Scientist: A strand tryptophan lies among the hydrophobic residues of this site, on an SRPBCC domain-containing protein from Actinomycetes.

The target sequence is: MADPIIEITRVFDAPRERVWQEWTEPARFADWFGGTTSDVPLDSVAMEVRPGGAWRLTMFAAPGRRRIEWHGEYLEVEEPARLVFSLTDQPPEEGSYAIVTVALNDLGDGRTEMQFEQRGPLPPEAYEGAKRGWGAFFDRIDERLRA

The starting minibinder, 82 residues long, is: MREEKIEIAVKYVDEALDLSGITGNKKRLFEAMYDVLKGLDPEEQAEVFEKVLERLDPKQREGFEKLFNAVVEEVKKEREKQ

Structure prediction before any mutation:
């Protein structure tokens, strides 16, 4: 069987450049990634947004403040239209990486359509959970853009 | 207040489900739930279970119940050591 792909389409009431910044600016990305109860110290965030560049951040999950190291590598960076990067919360020597694709389309009326895709070796039962998780995070992006 | 305590715990579990879902990391979900439930008595744990279960897609409920019960048993086991 081909690996399943998570596909999510969202429309944001914001210009494409603002949506791009939510994905590529450290303070913005760190604020929406991980929900409202986790703590991501800004000085833990490193993002070299260019092909071959690395990214990482440290997250402290509530309530126990367990440390989560998120990291990956940018594969494609076509500002402000297309971003492809790898993502994992596993140590580098153990990691299976998801490949995330973010495609942004200018709708011509001040809104942006985001076509999100995650490709990775997840079992089928994990795909509904992943859609739920990303959906919740994208709701936070929407909240941030409307503020 | 007790109702506020329950709602905060539900929020922590909901967000742990969201976060762990991105990578399918069941170990991380177990650990997050443990941290929440170890601060709750059995009645509070049951309330959190019911509230989170009501919010889940029906397809996820059986798996969540099994994982939640495993966490409750781990909390009980750790309490017996103290």
């Amino acid at each position: 069987m081909a690996d399943p792909i998570i596909e999510i389409t969202r429309v944001f009431d914001a210009p494409r450049e603002r949506v791009w910044q939510e994905w590529t600016e450290p303070a913005r990305f760190a604020d929406w990634f991980g929900g409202t109860t986790s703590d991501v110290p800004l000085d833990s965030v490193a993002m070299e947004v260019r092909p071959g560049g690395a990214w990482r951040l440290t997250m402290f999950a509530a309530p126990g403040r367990r440390r989560i190291e998120w990291h990956g590598e940018y594969l494609e960076v076509e500002e402000p239209a297309r971003l492809v990067f790898s993502l994992t919360d596993q140590p580098p020597e153990e990691g299976s990486y998801a490949i995330v694709t973010v495609a942004l389309n200018d709708l011509g009326d001040g809104r942006t359509e985001m076509q999100f895709e995650q490709r990775g070796p997840l079992p089928p039962e994990a795909y509904e959970g992943a859609k739920r998780g990303w959906g919740a995070f994208f709701d936070r992006i929407d909240e941030r853009l409307r503020a | 207040m007790r109702e506020e305590k329950i709602e905060i715990a539900v929020k922590y579990v909901d967000e742990a489900l969201d976060l762990s879902g991105i990578t399918g990391n069941k170990k991380r979900l177990f650990e997050a739930m443990y941290d929440v439930l170890k601060g709750l008595d059995p009645e509070e744990q049951a309330e959190v279970f019911e509230k989170v279960l009501e919010r889940l897609d029906p397809k996820q409920r059986e798996g969540f119940e099994k994982l939640f019960n495993a966490v409750v048993e781990e909390v009980k086991k750790e309490r017996e050591k103290q």

How do they meet?

Colleague: Every structure and outcome we discuss is a computed prediction, with nothing measured. The binder's first helix sets Leu19 and Ile22 against that tryptophan, the target's Trp70, and nearby Phe137. Its second helix lies along the target's Pro63 and Arg66. Each mutant makes edits to the best binder so far, the parent sequence.

Scientist: What happens with p.Tyr12Met in the first helix, plus p.Arg28Lys and p.Glu31Tyr in the second?

Colleague: The mutant ranks worse. Met12 keeps the target's Ala62 and Pro63 but loses Thr37, and Tyr31 only grazes the target's Arg66, where glutamate packed. Lys28 preserves the salt bridge to the target's Asp89, so the lost packing seems the likelier cost.

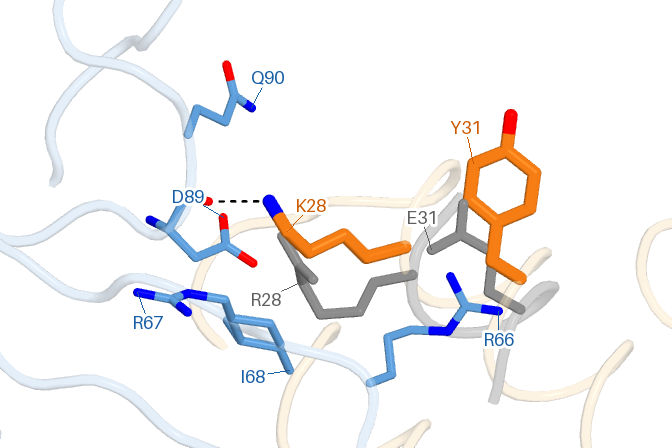
Edits p.Arg28Lys and p.Glu31Tyr are shown with old side chains gray, new ones orange, and target residues, including Arg66, Ile68 and Asp89, blue. Only one of the repeated predictions is pictured each time, with dashes for its possible hydrogen bonds; the text counts only contacts that most of the models share.

Scientist: And p.Asn25Ile in the loop between those helices, with p.Asp35Glu and p.Val36Leu?

Colleague: That ranks far worse, with no reliable placement of the binder. Isoleucine's side chain cannot reproduce Asn25's hydrogen bond to the target's Asp89. The other edits lengthen side chains resting on the target's Pro63 and might crowd it.

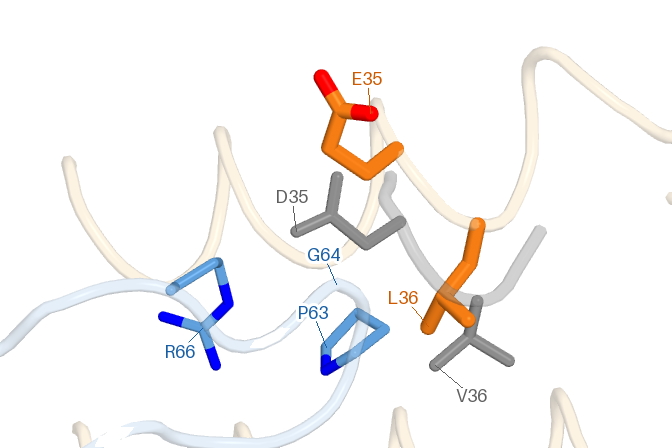
Edits p.Asp35Glu and p.Val36Leu appear beside the target's Pro63, Gly64 and Arg66.

Scientist: How about p.Gly24Met, p.Arg28Lys and, in the fourth helix, p.Gln60His?

Colleague: They are computed to be strongly unfavorable, and the pose is uncertain. The binder's Gly24 and Gln60 hardly reach the target, so contacts explain little. The loop may need glycine's backbone freedom.

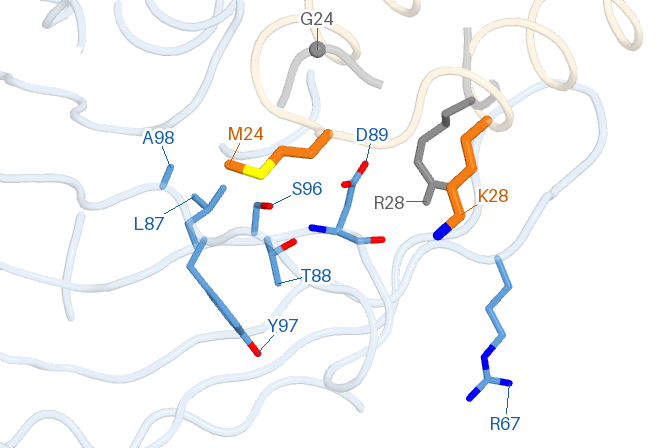
Edits p.Gly24Met and p.Arg28Lys are overlaid on the parent's pose near the target's Leu87, Thr88 and Asp89.

Scientist: What do p.Glu15Gly, p.Leu19Phe and p.Gly24Ser do?

Colleague: They rank far worse, leaving no trustworthy pose. Glycine removes the carboxylate that hydrogen-bonds to the target's Thr36 and Thr37, and tends to weaken helices. Phenylalanine may also overfill leucine's space against the target's Met59, Trp70 and Phe137.

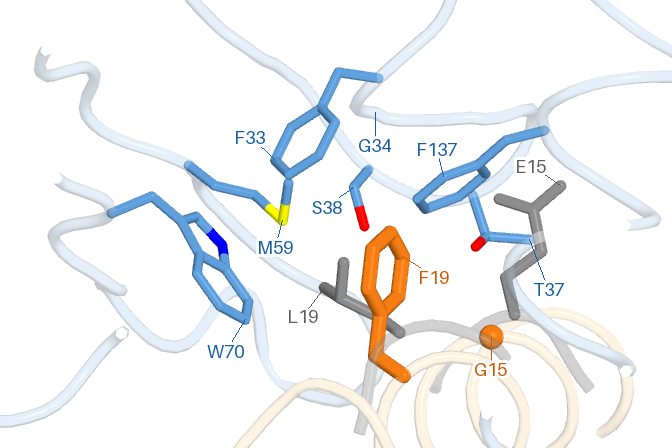
Edits p.Leu19Phe and p.Glu15Gly appear with the target's Thr37, Met59, Trp70 and Phe137.

Scientist: Suppose the edits are p.Glu15Ala, p.Gly21Ala and p.Arg28Asn.

Colleague: That combination ranks worse. Ala15 still touches the target's Thr37 but makes none of glutamate's hydrogen bonds. Asn28 hydrogen-bonds to the target's Asp89 without the salt bridge. Ala21 adds packing on the target's Gly129 and Ala130, apparently too little to compensate.

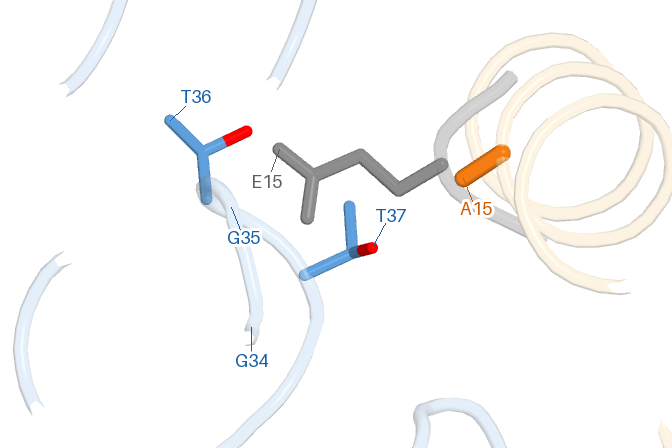
Edit p.Glu15Ala is shown beside the target's Gly35, Thr36 and Thr37.

Scientist: What about p.Glu15Gln, p.Leu19Arg and p.Asp35Pro?

Colleague: The mutant ranks far worse, and its placement is unresolved. Arginine would bring charge into leucine's hydrophobic patch, while proline gives up the salt bridge to the target's Arg66 and could distort the second helix.

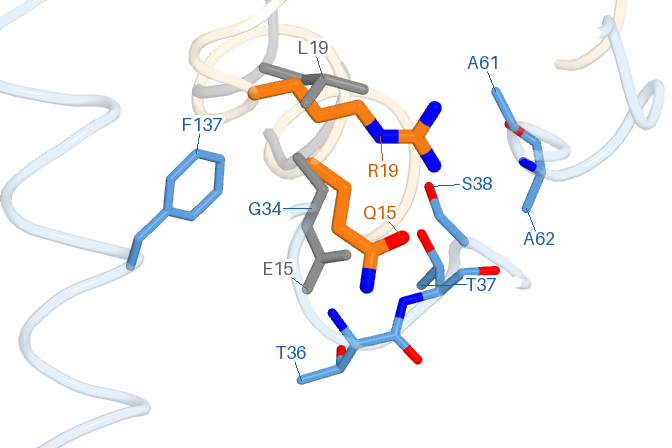
Edits p.Glu15Gln and p.Leu19Arg are overlaid on the parent's pose near the target's Thr36, Thr37 and Phe137.

Scientist: And p.Leu19Ile alone?

Colleague: It ranks better and joins the parent sequence. Ile19 keeps the target's Met59 and Phe137 but loses Trp70, so the contacts don't explain the gain. Perhaps branching nearer the backbone fits this patch more comfortably while keeping it hydrophobic.

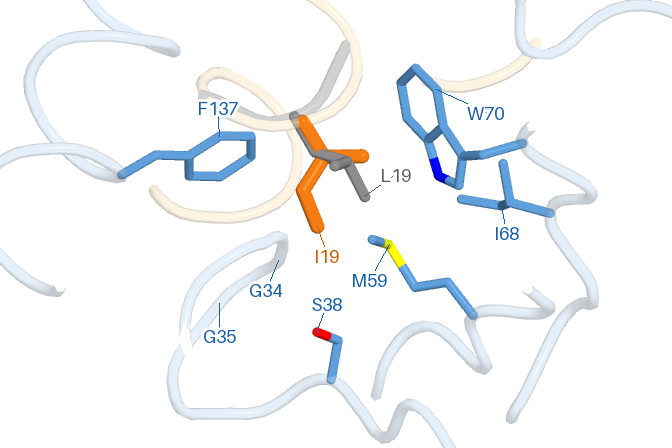
Edit p.Leu19Ile appears among the target's Met59, Trp70 and Phe137.

Scientist: What does p.Ile22Pro do, a turn further along?

Colleague: It is computed to be strongly unfavorable, with no dependable pose. Ile22 nestles among the target's Trp70, Leu87, Gly133, Trp134 and Phe137, and its backbone hydrogen-bonds to the target's Gln118. Proline probably fills less of that pocket and disturbs the helical backbone.

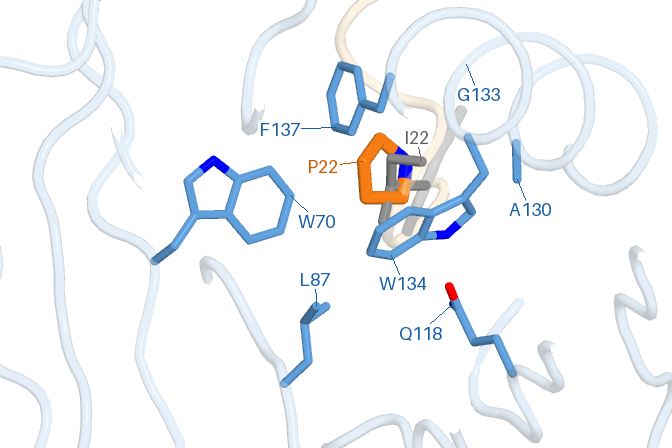
Edit p.Ile22Pro is shown with the target's Trp70, Gln118 and Trp134.

Scientist: How do p.Tyr12Glu, p.Glu15Pro and p.Arg28Asp fare?

Colleague: They rank far worse, and no clear pose emerges. Glu12 would lack the ring lying against the target's Ala62 and Pro63, and Pro15 cannot supply glutamate's hydrogen bonds. Asp28 would face the target's Asp89, plausibly turning attraction into repulsion.

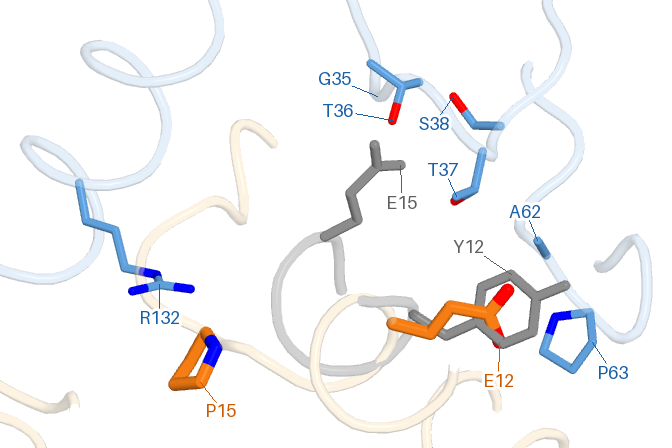
Edits p.Glu15Pro and p.Tyr12Glu are overlaid on the parent's pose near the target's Thr36, Thr37 and Pro63.

Scientist: Take p.Arg28Asn, p.Tyr34Asp and p.Gln60Arg.

Colleague: This mutant ranks worse. Asn28 leaves the target's Asp89 to hydrogen-bond with Arg66, which Asp34 no longer brushes as tyrosine did. Position 60 moves from the target's Glu128 to Gly129, putting a positive charge near its Arg132, where repulsion may contribute.

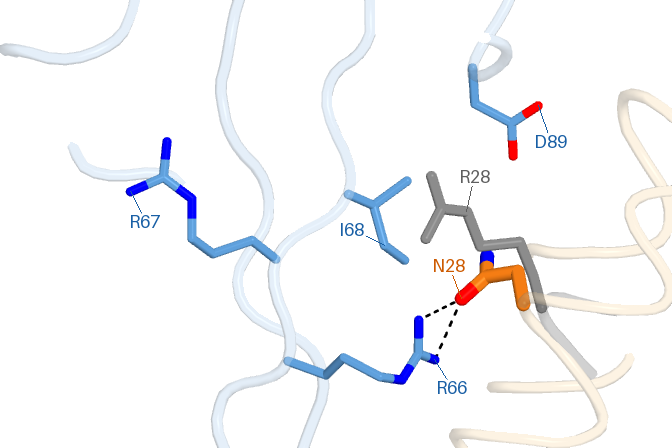
Edit p.Arg28Asn appears beside the target's Arg66, Ile68 and Asp89.

Scientist: What of p.Asp18Phe, p.Ile19Leu and p.Gln60Tyr?

Colleague: They rank far worse, and the binder shifts. Phe18 trades aspartate's salt bridge with the target's Arg132 for packing that includes Trp134 and Phe137. Leu19 loses the target's Phe137, and Tyr60 moves to its Pro124 and Glu125. The new ring may pull the helix out of place, since the binder's Glu15 also loses a hydrogen bond to the target's backbone.

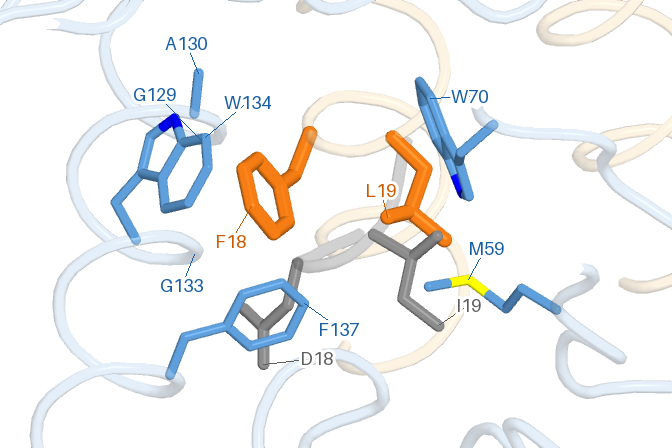
Edits p.Ile19Leu and p.Asp18Phe are shown with the target's Met59, Trp70, Trp134 and Phe137.

Scientist: And p.Ile22Trp with p.Glu31Val and, in the third helix, p.Arg55Asn?

Colleague: That is computed to be strongly unfavorable, without a credible pose. Tryptophan may be too bulky for isoleucine's pocket. The binder's Glu31 also packs against the target's Arg66, and its Arg55 grazes the target's Arg132, so the cause isn't isolated.

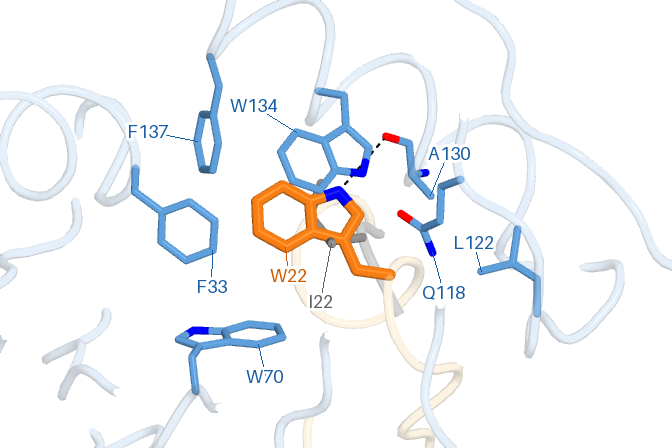
Edit p.Ile22Trp appears among the target's Trp70, Trp134 and Phe137.

Scientist: What happens with p.Gly21Ala, p.Arg28Thr and p.Gln60Glu?

Colleague: The mutant ranks better, and all three edits enter the parent sequence. Ala21 packs against the target's Ala126, Gly129 and Ala130, on a helix that glycine scarcely reached. Glu60 exchanges packing on the target's Glu128 for a salt bridge with Arg132. Thr28 gives up the bridge to the target's Asp89, and the binder's Asp14 loses its bridge to Arg132. Closer packing and the new charge pair may outweigh those losses, but no single edit can take the credit.

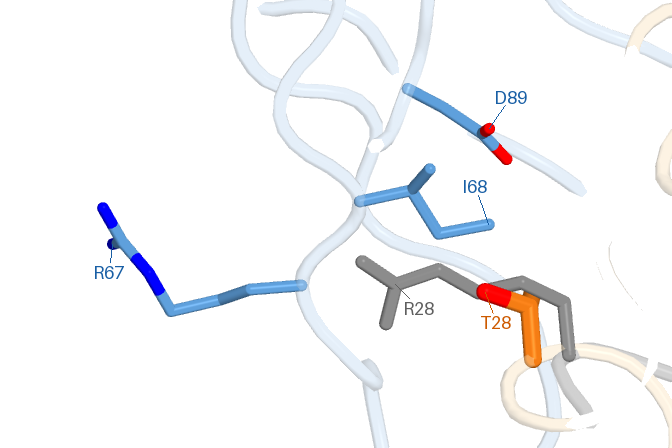
Edit p.Arg28Thr is shown beside the target's Arg67, Ile68 and Asp89.

Scientist: How about p.Tyr12Met, p.Glu15Asn and p.Asp35Asn?

Colleague: They rank far worse. Met12 retains only the target's Pro63. The shorter Asn15 hydrogen-bonds to the target's Thr37 but misses Thr36 and the loop's backbone, while neutral Asn35 loses the target's Arg66. Together they appear to loosen the hold on both loops.

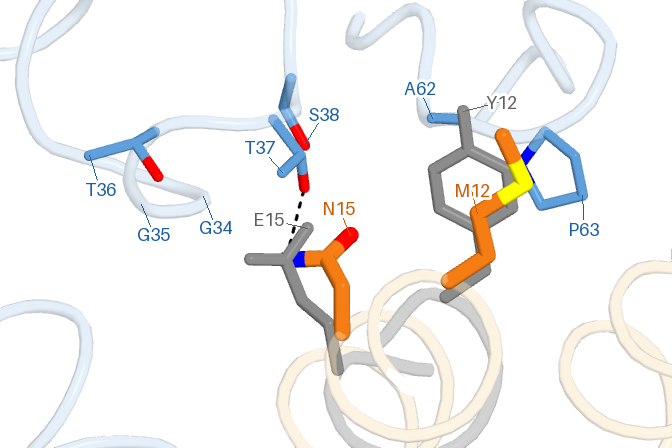
Edits p.Glu15Asn and p.Tyr12Met appear with the target's Thr36, Thr37, Ala62 and Pro63.

Scientist: Consider p.Ile22Lys, p.Glu31Ala and p.Glu60Lys.

Colleague: That mutant ranks far worse and cannot be placed with confidence. Lys22 would bury a charge between the target's Trp70 and Trp134, and Lys60 would face its Arg132 with a like charge. Either seems costlier than trimming the binder's Glu31, now only marginally in contact.

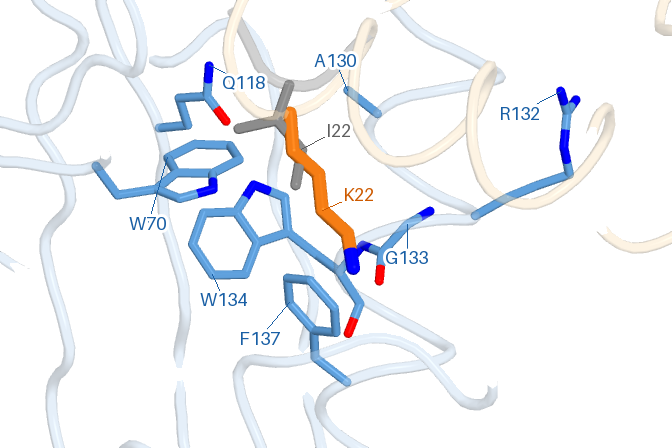
Edit p.Ile22Lys is overlaid on the parent's pose near the target's Trp70, Gln118 and Trp134.

Scientist: What do p.Lys11Asn, p.Ile19Leu and p.Lys59Arg give?

Colleague: They are computed to be unfavorable. Asn11 lets go of the target's Thr37, Leu19 loses its Phe137, and Arg59 stays peripheral. The binder's Glu15 also loses part of its grip. This fits the earlier preference for isoleucine at 19, though the other edits may contribute.

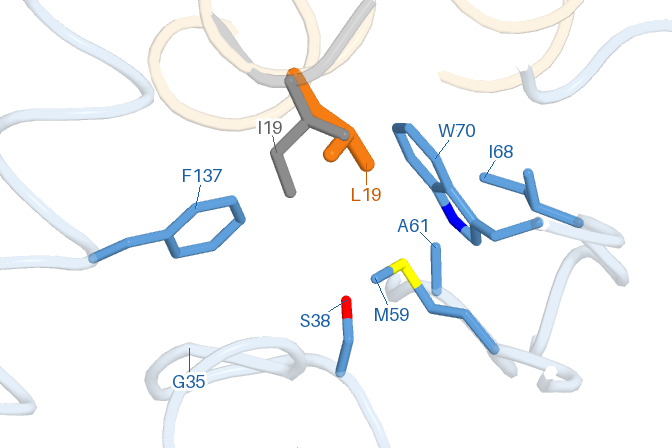
Edit p.Ile19Leu is shown among the target's Met59, Trp70 and Phe137.

Scientist: And p.Tyr12Leu, p.Glu15Arg and p.Glu31Lys?

Colleague: They rank far worse. Leu12 reaches only the target's Pro63, and Arg15 rests on its Thr37 without hydrogen bonds, presumably because arginine donates them where glutamate accepted them. Lys31 gains packing on the target's Arg66, although both are positive.

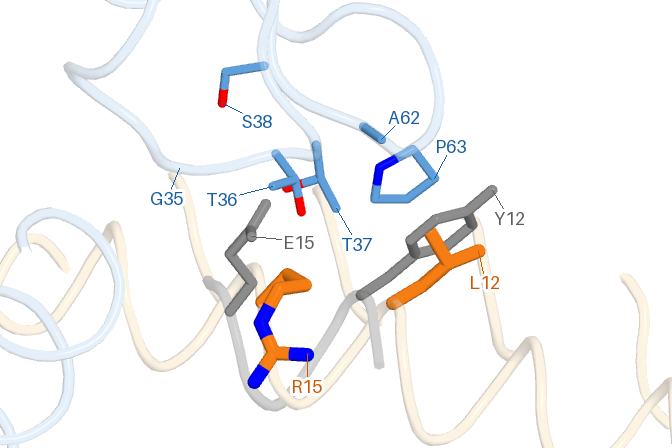
Edits p.Glu15Arg and p.Tyr12Leu appear beside the target's Thr36, Thr37 and Pro63.

Scientist: What about p.Glu15Ala, p.Asp35Leu and p.Lys51Arg?

Colleague: The mutant ranks worse. Ala15 again drops the hydrogen bonds to the target's Thr36 and Thr37. Leu35 keeps packing on the target's Pro63 and Arg66 but forfeits the salt bridge. Binder position 51 makes no lasting contact either way, so the lost polar interactions are the likely cost.

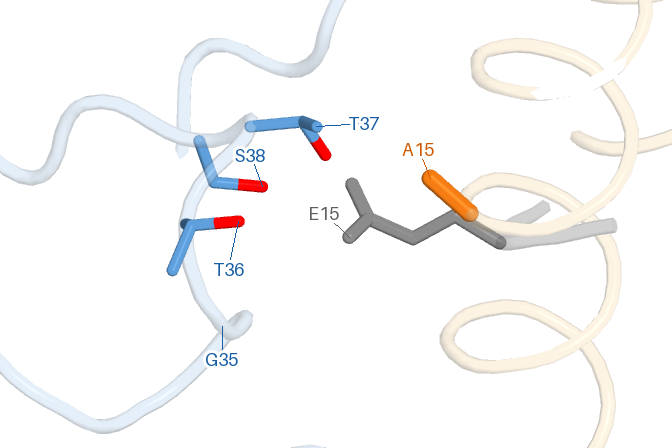
Edit p.Glu15Ala is shown with the target's Gly35, Thr36, Thr37 and Ser38.

Scientist: Which design ranks best overall?

Colleague: The one carrying p.Leu19Ile, p.Gly21Ala, p.Arg28Thr and p.Gln60Glu. It ranks far better than the start, and its interface is confidently predicted.

Its sequence is: MREEKIEIAVKYVDEALDISAITGNKKTLFEAMYDVLKGLDPEEQAEVFEKVLERLDPKEREGFEKLFNAVVEEVKKEREKQ

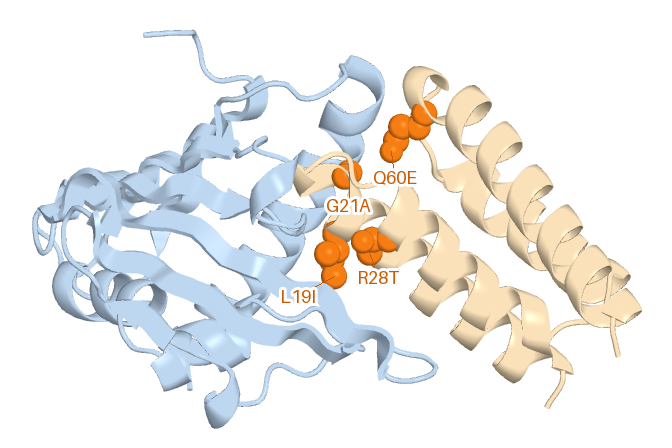
The final complex is shown with the target pale blue, the binder pale orange, and side chains that differ from the start as orange spheres.

Scientist: So what does this target want from a binder?

Colleague: The predictions favor medium-sized, branched hydrophobic side chains at the center: Ile19 against the target's Met59, Trp70 and Phe137, and Ile22 against its Trp70 and Trp134. Beside them, small Ala21 suits the target's helix at Gly129 and Ala130.

Around that core they favor well-placed carboxylates. The binder's Glu15 hydrogen-bonds to the target's Thr36 and Thr37, and every mutant replacing it ranks worse. Asp18 and Glu60 pair with the target's Arg132, and Asp35 with its Arg66. The binder's Tyr12 spans the target's Thr37 and Pro63, while its Thr23 and Asn25 hydrogen-bond to the target's Asp89, where a salt bridge appears dispensable.

The predictions argue against proline in the interface helices, charged or bulky aromatic residues at binder positions 19 and 22, a positive charge at 60, and replacing the binder's Gly24. Only the preferences for isoleucine over leucine at 19 and over proline at 22 rest on single edits; the rest are inferred from combined edits and modelled contacts.